The surface this binder covers is a patch of β-strands and an adjoining loop on a Semaphorin-5B-like protein from Salmoninae. It offers exposed hydrophobic side chains, several arginines and a strand edge whose backbone is free to pair. The sequence used may be just one domain of the protein.

Target sequence: MPALSPWMSGFSLPGVKDFSQLTLDLTRNQLIVGARNHLFRLSLSNASLLQAVEWGPDEDTKRSCQSKGKTEDECQNYIRVLLITGRRIFTCGTNAFTPVCTTRQSH

The binder is a 68-residue miniprotein that meets this surface with a short strand and two helices.

Starting sequence: EDVEIYFPKKFRKIVFKFFKEIDKLPERFLKEAKSSGGPKEKLRKFQAKLFKLQKKLLKAVEKYRRKQ

Structure prediction before any mutation:
């Protein structure tokens, strides 16, 4: 996601690539970050990592994606939607061309 | 509990259309930042458009889920 890369250039986690979406949870003073196959929740107070959620395609979904001639990078889950709705977070990702949305608890 | 919602092929096109529009917003913001108005006002308009598109997708997904 080149459009969001400058916004996240100062933030890095081992093994995590392609930060693609970001939103604020001001009620909890937290930052929610979407990245390749991951969601992160950070404290705005000290930028500490509070939660990491793996959210990538399962193996069957990846195999189906690759069998259609897509590259390994294309067969991943890139976060496109992060919307705070009260105590829930509406999230959507590409999921190897099988798009998926969830409603998650903000905690 | 997290409830994952998957879509049939015809609805996937609608979802990816929203994703494409969301992906266009940063480029449009940069292009419009060269025009009139201050950077803060352009940023507010960008954030409002992003929020509106995400809300539209949420409503479409909720409507789809109710039919299931």
């Amino acid at each position: 996601m080149p459009a969001l890369s400058p916004w996240m250039s100062g933030f890095s986690l081992p093994g995590v690539k392609d930060f693609s979406q970001l939103t604020l949870d001001l009620t909890r003073n937290q930052l929610i970050v979407g990245a390749r196959n991951h969601l992160f929740r950070l404290s705005l107070s000290n930028a500490s990592l509070l939660q990491a959620v793996e959210w990538g395609p399962d193996e069957d979904t990846k195999r189906s994606c690759q069998s259609k001639g897509k590259t390994e990078d294309e067969c991943q889950n890139y976060i496109r939607v992060l919307l705070i709705t009260g105590r829930r977070i509406f999230t959507c990702g590409t999921n190897a061309f099988t798009p998926v949305c969830t409603t998650r608890q903000s905690h | 509990e997290d409830v994952e919602i998957y879509f049939p092929k015809k609805f996937r096109k609608i979802v990816f259309k929203f994703f494409k529009e969301i992906d266009k917003l940063p480029e449009r913001f940069l292009k419009e930042a060269k025009s009139s108005g201050g950077p803060k006002e352009k940023l507010r308009k960008f954030q409002a458009k992003l929020f509106k598109l995400q809300k539209k997708l949420l409503k479409a997904v909720e409507k789809y889920r109710r039919k299931q």

At the outset, the binder's strand pairs with target C101, its first helix lies across target P99, T94 and R80, and its second helix covers target L83 and F90. Every structure and every change in binding described here is a computational prediction, not a measured result. Each candidate is made from the working design, the best one so far, and compared with it.

The first candidate changes Q to V at position 54 and ranks far lower. In the second helix, binder Q54 lies against target V81 and L83 and hydrogen-bonds to the backbone of L82. Valine cannot make that bond and is less comfortable in a helix. Either could matter, but the candidate has no reliable placement on the target to examine.

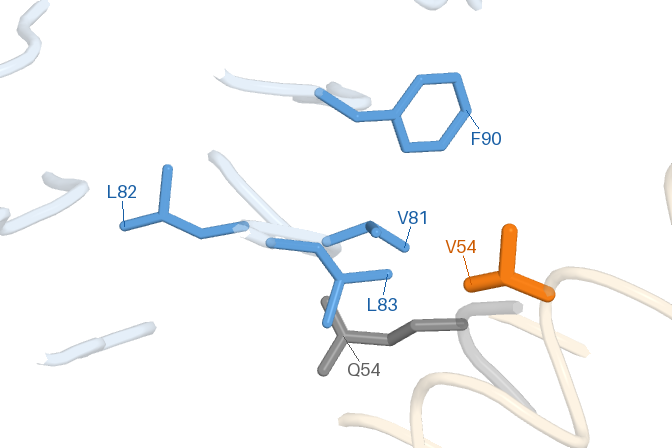
Q to V at binder position 54 near target V81, L82, L83 and F90, with the old side chain gray, the new one orange and target residues blue. Each close-up shows one of several predicted models, with close polar atoms joined by dashes; the description keeps to bonds found in a majority of the models.

Replacing Y with M at position 6 is predicted to be damaging. This binder loop residue touches target T98 and V100 in either form, and binder V3 even gains a backbone hydrogen bond to target T103. Perhaps the flat ring covers this spot better than a flexible chain does.

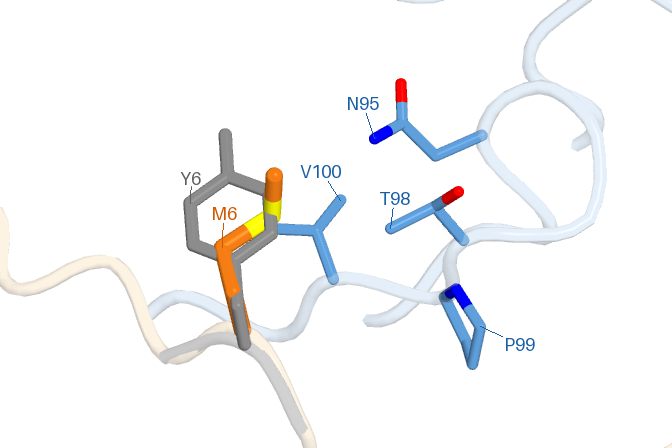
Y to M at position 6, beside target N95, T98, P99 and V100.

With I to M at position 5, the modelled interface deteriorates. Binder I5 pairs through its backbone with target C101, while the methionine version cannot be placed with confidence. Branched side chains may support this short strand better than an unbranched one.

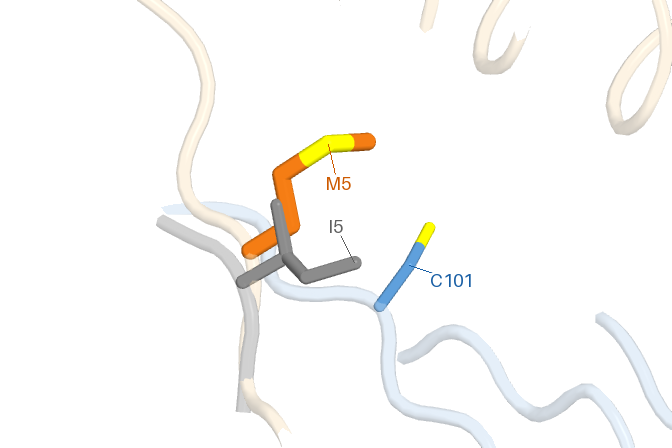
I to M at position 5, next to target C101.

Q to F at position 54 is predicted to be severely damaging, and again no dependable complex emerges. Since a small and a large hydrophobic residue both do badly, the likely requirement is glutamine's amide, which can satisfy the backbone of target L82.

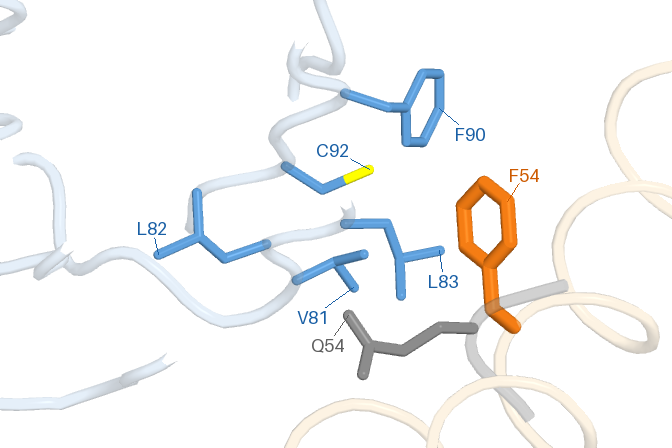
Q to F at position 54, among target V81, L82, L83, F90 and C92.

A candidate combining F to V at position 7 with L to Y at position 58 ranks lower. In the binder's loop, F7 spans target P99, V100 and C101; valine rests only on P99, though it adds a backbone hydrogen bond there. On the second helix, tyrosine keeps leucine's contacts with target L83 and F90 and also reaches T85. Lost coverage at position 7 is a plausible cause, but the two effects cannot be separated.

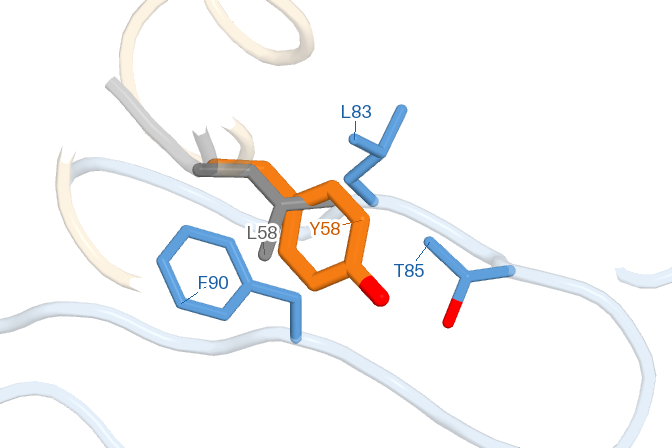
L to Y at position 58, with target L83, T85 and F90.

The modelled interface deteriorates with F to L at position 16, in the first helix. Both side chains meet target T94, F97 and P99, so the partners alone do not explain it. An aromatic face may simply suit the target's phenylalanine and proline rings better than the smaller leucine.

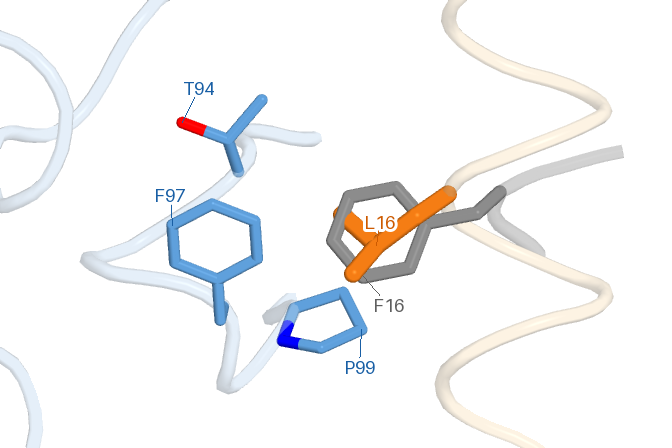
F to L at position 16, facing target T94, F97 and P99.

Changing F to Y at position 7 gives a candidate that ranks much lower. Only a hydroxyl is added to the ring that lies over target P99, V100 and C101, yet the binder's placement becomes uncertain. The site may have neither room nor a partner for that polar group.

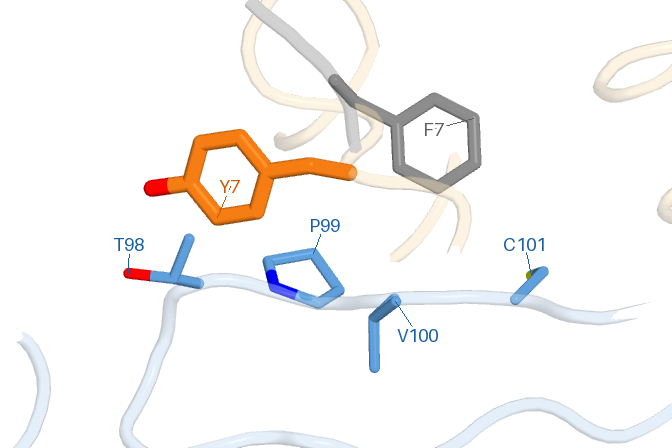
F to Y at position 7, laid onto the earlier design's pose beside target T98, P99, V100 and C101.

Together, E to S at position 1 and E to T at position 4 are predicted to be advantageous. The binder's first residue only grazes the target either way. Position 4 gives up a hydrogen bond to target W55 and contact with V100 to settle against T102, while binder V3 gains backbone pairing with target T103. Threonine's preference for strands may help, though neither replacement is tested alone. Both enter the working design.

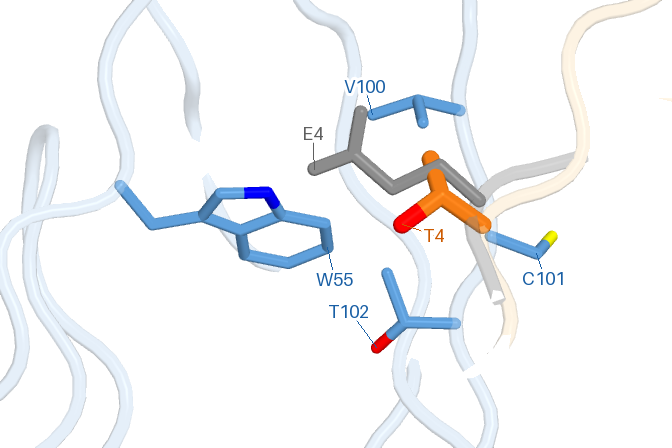
E to T at position 4, with target W55, V100, C101 and T102.

Pairing D to V at position 2 with F to M at position 51 is predicted to be damaging. Binder V2 touches target T102 and R104 but cannot keep aspartate's salt bridge to R104. In the second helix, methionine still meets target L83, as the ring did. The cost could lie in the lost charge, the lost aromatic surface or both.

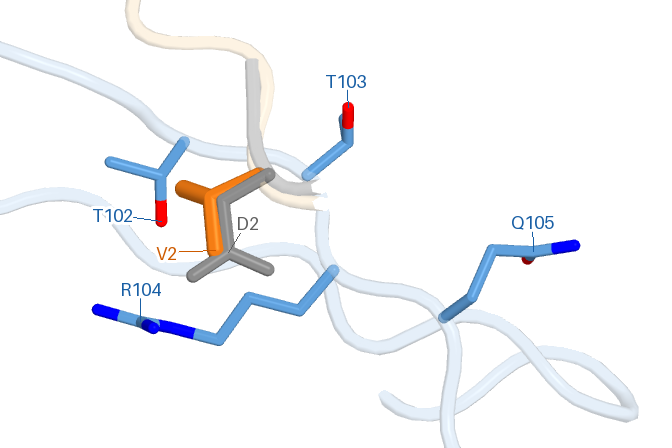
D to V at position 2, near target T102, T103, R104 and Q105.

With F to M at position 7 and R to I at position 44, the candidate ranks far lower. Like valine before it, methionine in this binder loop rests on target P99 and makes a backbone hydrogen bond there, but gives up the ring's contacts with V100 and C101. Position 44, on the second helix, has no persistent contact with the target in either form, although isoleucine could affect the helix itself. The two effects cannot be separated, but every candidate that alters F7 has ranked lower, which suggests that phenylalanine fits this site particularly well.

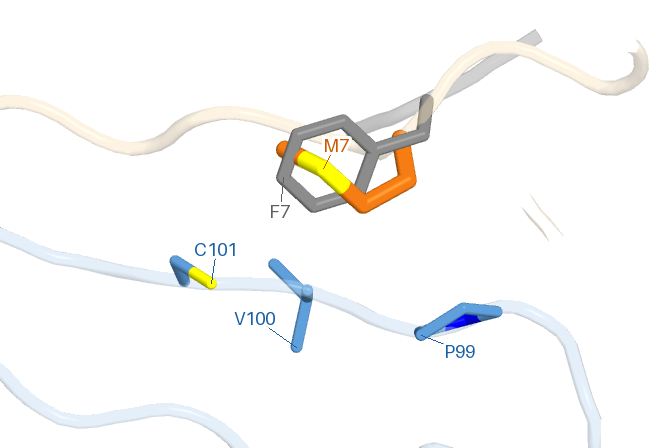
F to M at position 7, beside target P99, V100 and C101.

The candidate with V to I at position 61 ranks lower. Binder V61, on the second helix, sits against target F90, whereas the larger isoleucine only brushes F90 and C101. The strand's contacts also shift: binder D2 switches from target R104 to R88, and binder T4 no longer rests on target T102. The extra bulk may be nudging its neighbours.

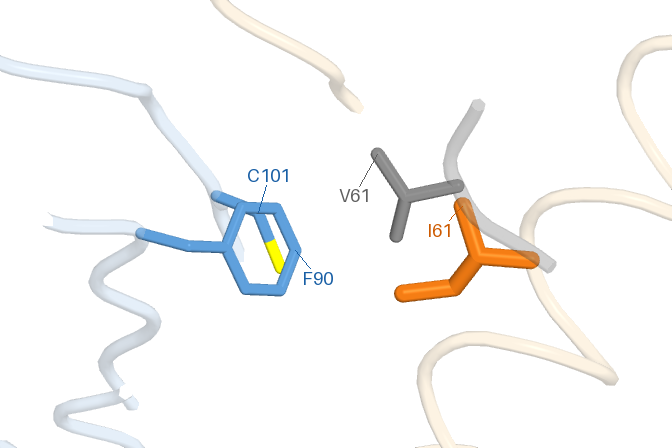
V to I at position 61, beside target F90 and C101.

V to Y at position 3 with I to L at position 5 is predicted to be tolerated, leaving the rank about the same. Both strand residues keep their backbone pairing, with target T103 and C101 respectively, and the tyrosine adds packing and further hydrogen bonding at T103. Binder D2 trades its salt bridge with target R104 for one with R88. With no net gain, the working design stays as it is.

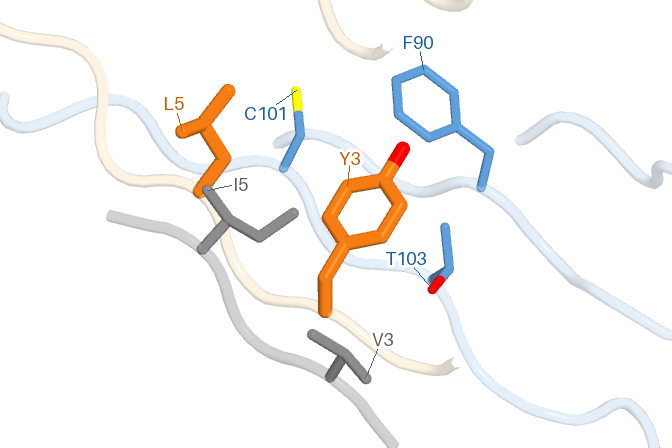
V to Y at position 3 and I to L at position 5, with target F90, C101 and T103.

With V to F at position 15, the modelled interface deteriorates sharply. This first-helix valine touches target P99, and phenylalanine extends to C101 as well. However, binder F7 loses target P99, binder F16 loses target T94, and binder Q54 loses its bond to target L82. The ring appears to wedge the surrounding interface apart.

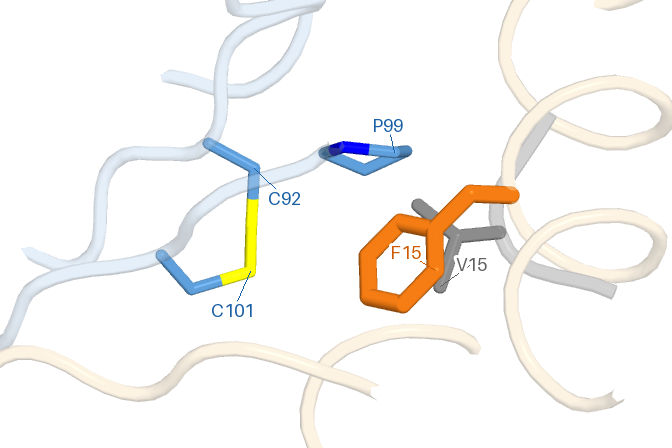
V to F at position 15, near target C92, P99 and C101.

I to D at position 22 is predicted to be highly damaging. Binder I22, in the first helix, makes only glancing contact with target Q21, R80 and V81, and the aspartate version yields no trustworthy complex. Those contacts explain little; a charge here may disturb the binder's own helix or core.

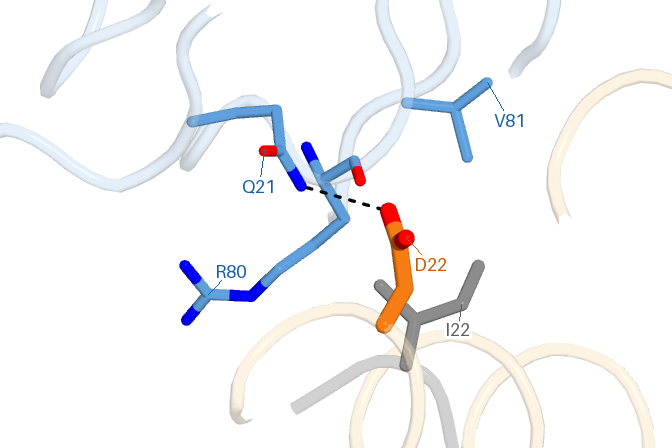
I to D at position 22, beside target Q21, R80 and V81.

A candidate carrying V to Y at position 3 and F to W at position 16 ranks higher. Binder Y3 keeps the strand pairing, lies against target T103 and adds backbone hydrogen bonds to T102 and T103. Binder W16 offers a broader ring to target T94, F97 and P99. At the binder's tip, S1 bonds to target R88, and D2 exchanges its salt bridge with target R104 for a bond to the Q105 backbone. The earlier neutral result with Y3 points toward tryptophan as the cause, but that candidate also carried L5, so the credit is uncertain. Both replacements are kept.

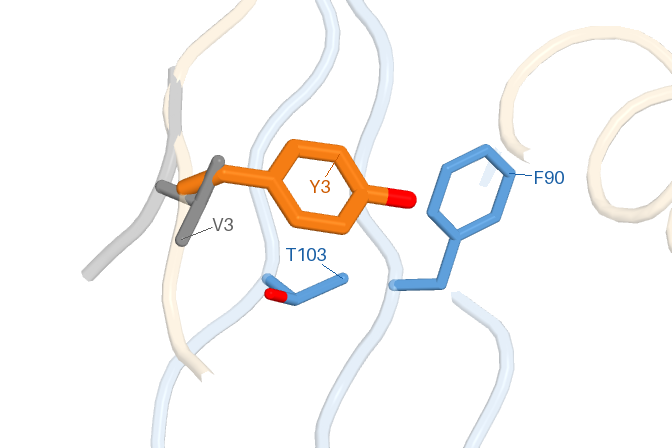
V to Y at position 3, with target F90 and T103.

With R to E at position 12, the modelled interface improves, and the replacement joins the working design. This first-helix residue touches target P99 before and after; elsewhere binder Y6 picks up target T98, and binder D2 loses its bond to target Q105. No salt bridge appears to explain the gain. Reversing the charge might ease repulsion within a lysine-rich stretch of the binder.

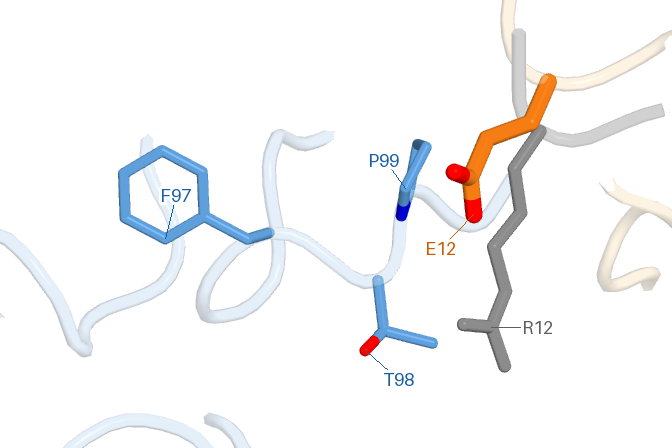
R to E at position 12, near target F97, T98 and P99.

P to R at position 26 is predicted to be advantageous and is carried forward. Proline's contact with target L4 gives way to a hydrogen bond from arginine to target Q21. Binder F19 now reaches target V81, while the binder's strand exchanges hydrogen bonds to target T102 for packing through T4. The new polar contact may help, as may removing a proline from the first helix.

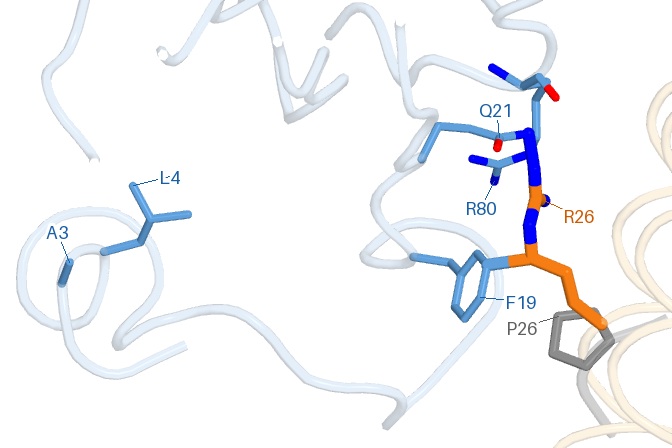
P to R at position 26, with the target's A3, L4, F19, Q21 and R80.

Changing V to L at position 61 makes the candidate rank lower. Leucine keeps target F90 and adds C101, but binder D2 and Y3 each lose an interaction with target T103, and binder Y6 comes off target V100. As with isoleucine, a larger residue here seems to unsettle the strand region.

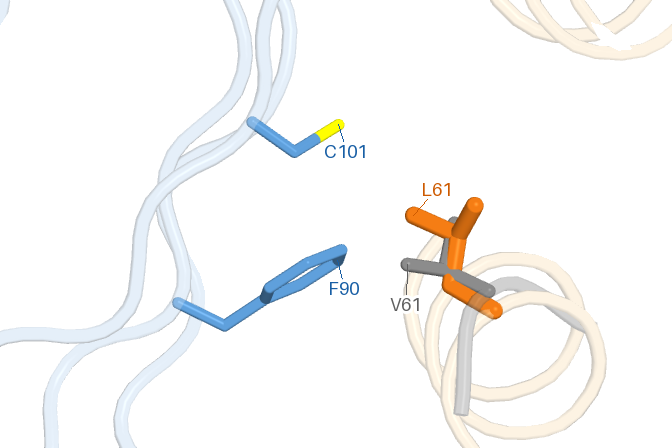
V to L at position 61, against target F90 and C101.

K to M at position 40, combined with V to L at position 61, is predicted to be damaging. Position 40, on the second helix, has no lasting contact with the target in either form. Binder L61 again reaches target F90 and C101, with the same losses at target T103, and binder D2 loses its salt bridge to target R88. Leucine ranks lower on its own, and methionine does not rescue it.

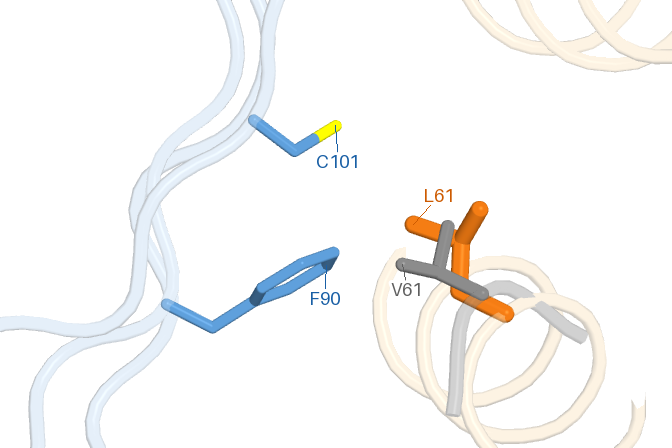
V to L at position 61 in the double replacement, with target F90 and C101.

The best design overall is therefore the one that acquires R26, and it ranks far higher than the start. It carries E to S at position 1, V to Y at position 3, E to T at position 4, R to E at position 12, F to W at position 16 and P to R at position 26. Its interface is predicted with confidence.

Final sequence: SDYTIYFPKKFEKIVWKFFKEIDKLRERFLKEAKSSGGPKEKLRKFQAKLFKLQKKLLKAVEKYRRKQ

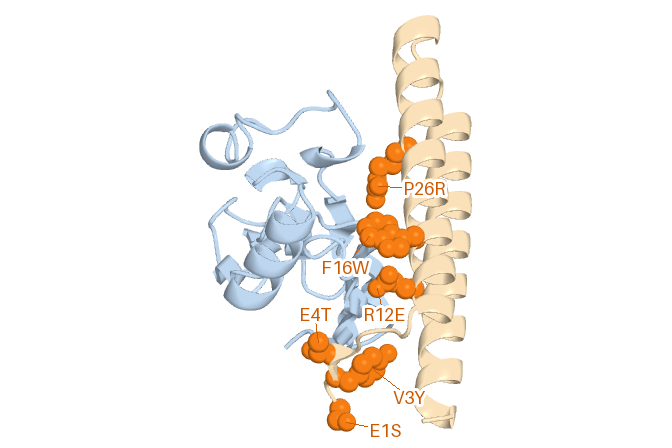
The whole final complex, with the target pale blue, the binder pale orange and side chains that differ from the start as orange spheres.

Against this target, the predictions favor a binder strand paired with target C101 and T103. On the binder, that means tyrosine at 3, threonine at 4 and a branched hydrophobic residue at 5, preceded by serine and an aspartate within reach of the target's arginines. The target loop around P99 is best covered by aromatic rings, namely binder Y6, F7 and W16, alongside the unvaried F19. Along the first helix, the models prefer glutamate at 12 and an arginine at 26 that reaches target Q21. The second helix should cover target L83 and F90, keeping binder Q54 for its bond to the target backbone.

The predictions disfavor extra bulk at binder V15 and V61, a hydrophobic residue at 54, aspartate at 22, leucine at 16 and even an added hydroxyl on F7. Here, a larger side chain that gains a contact of its own can still cost the binder its predicted fit elsewhere.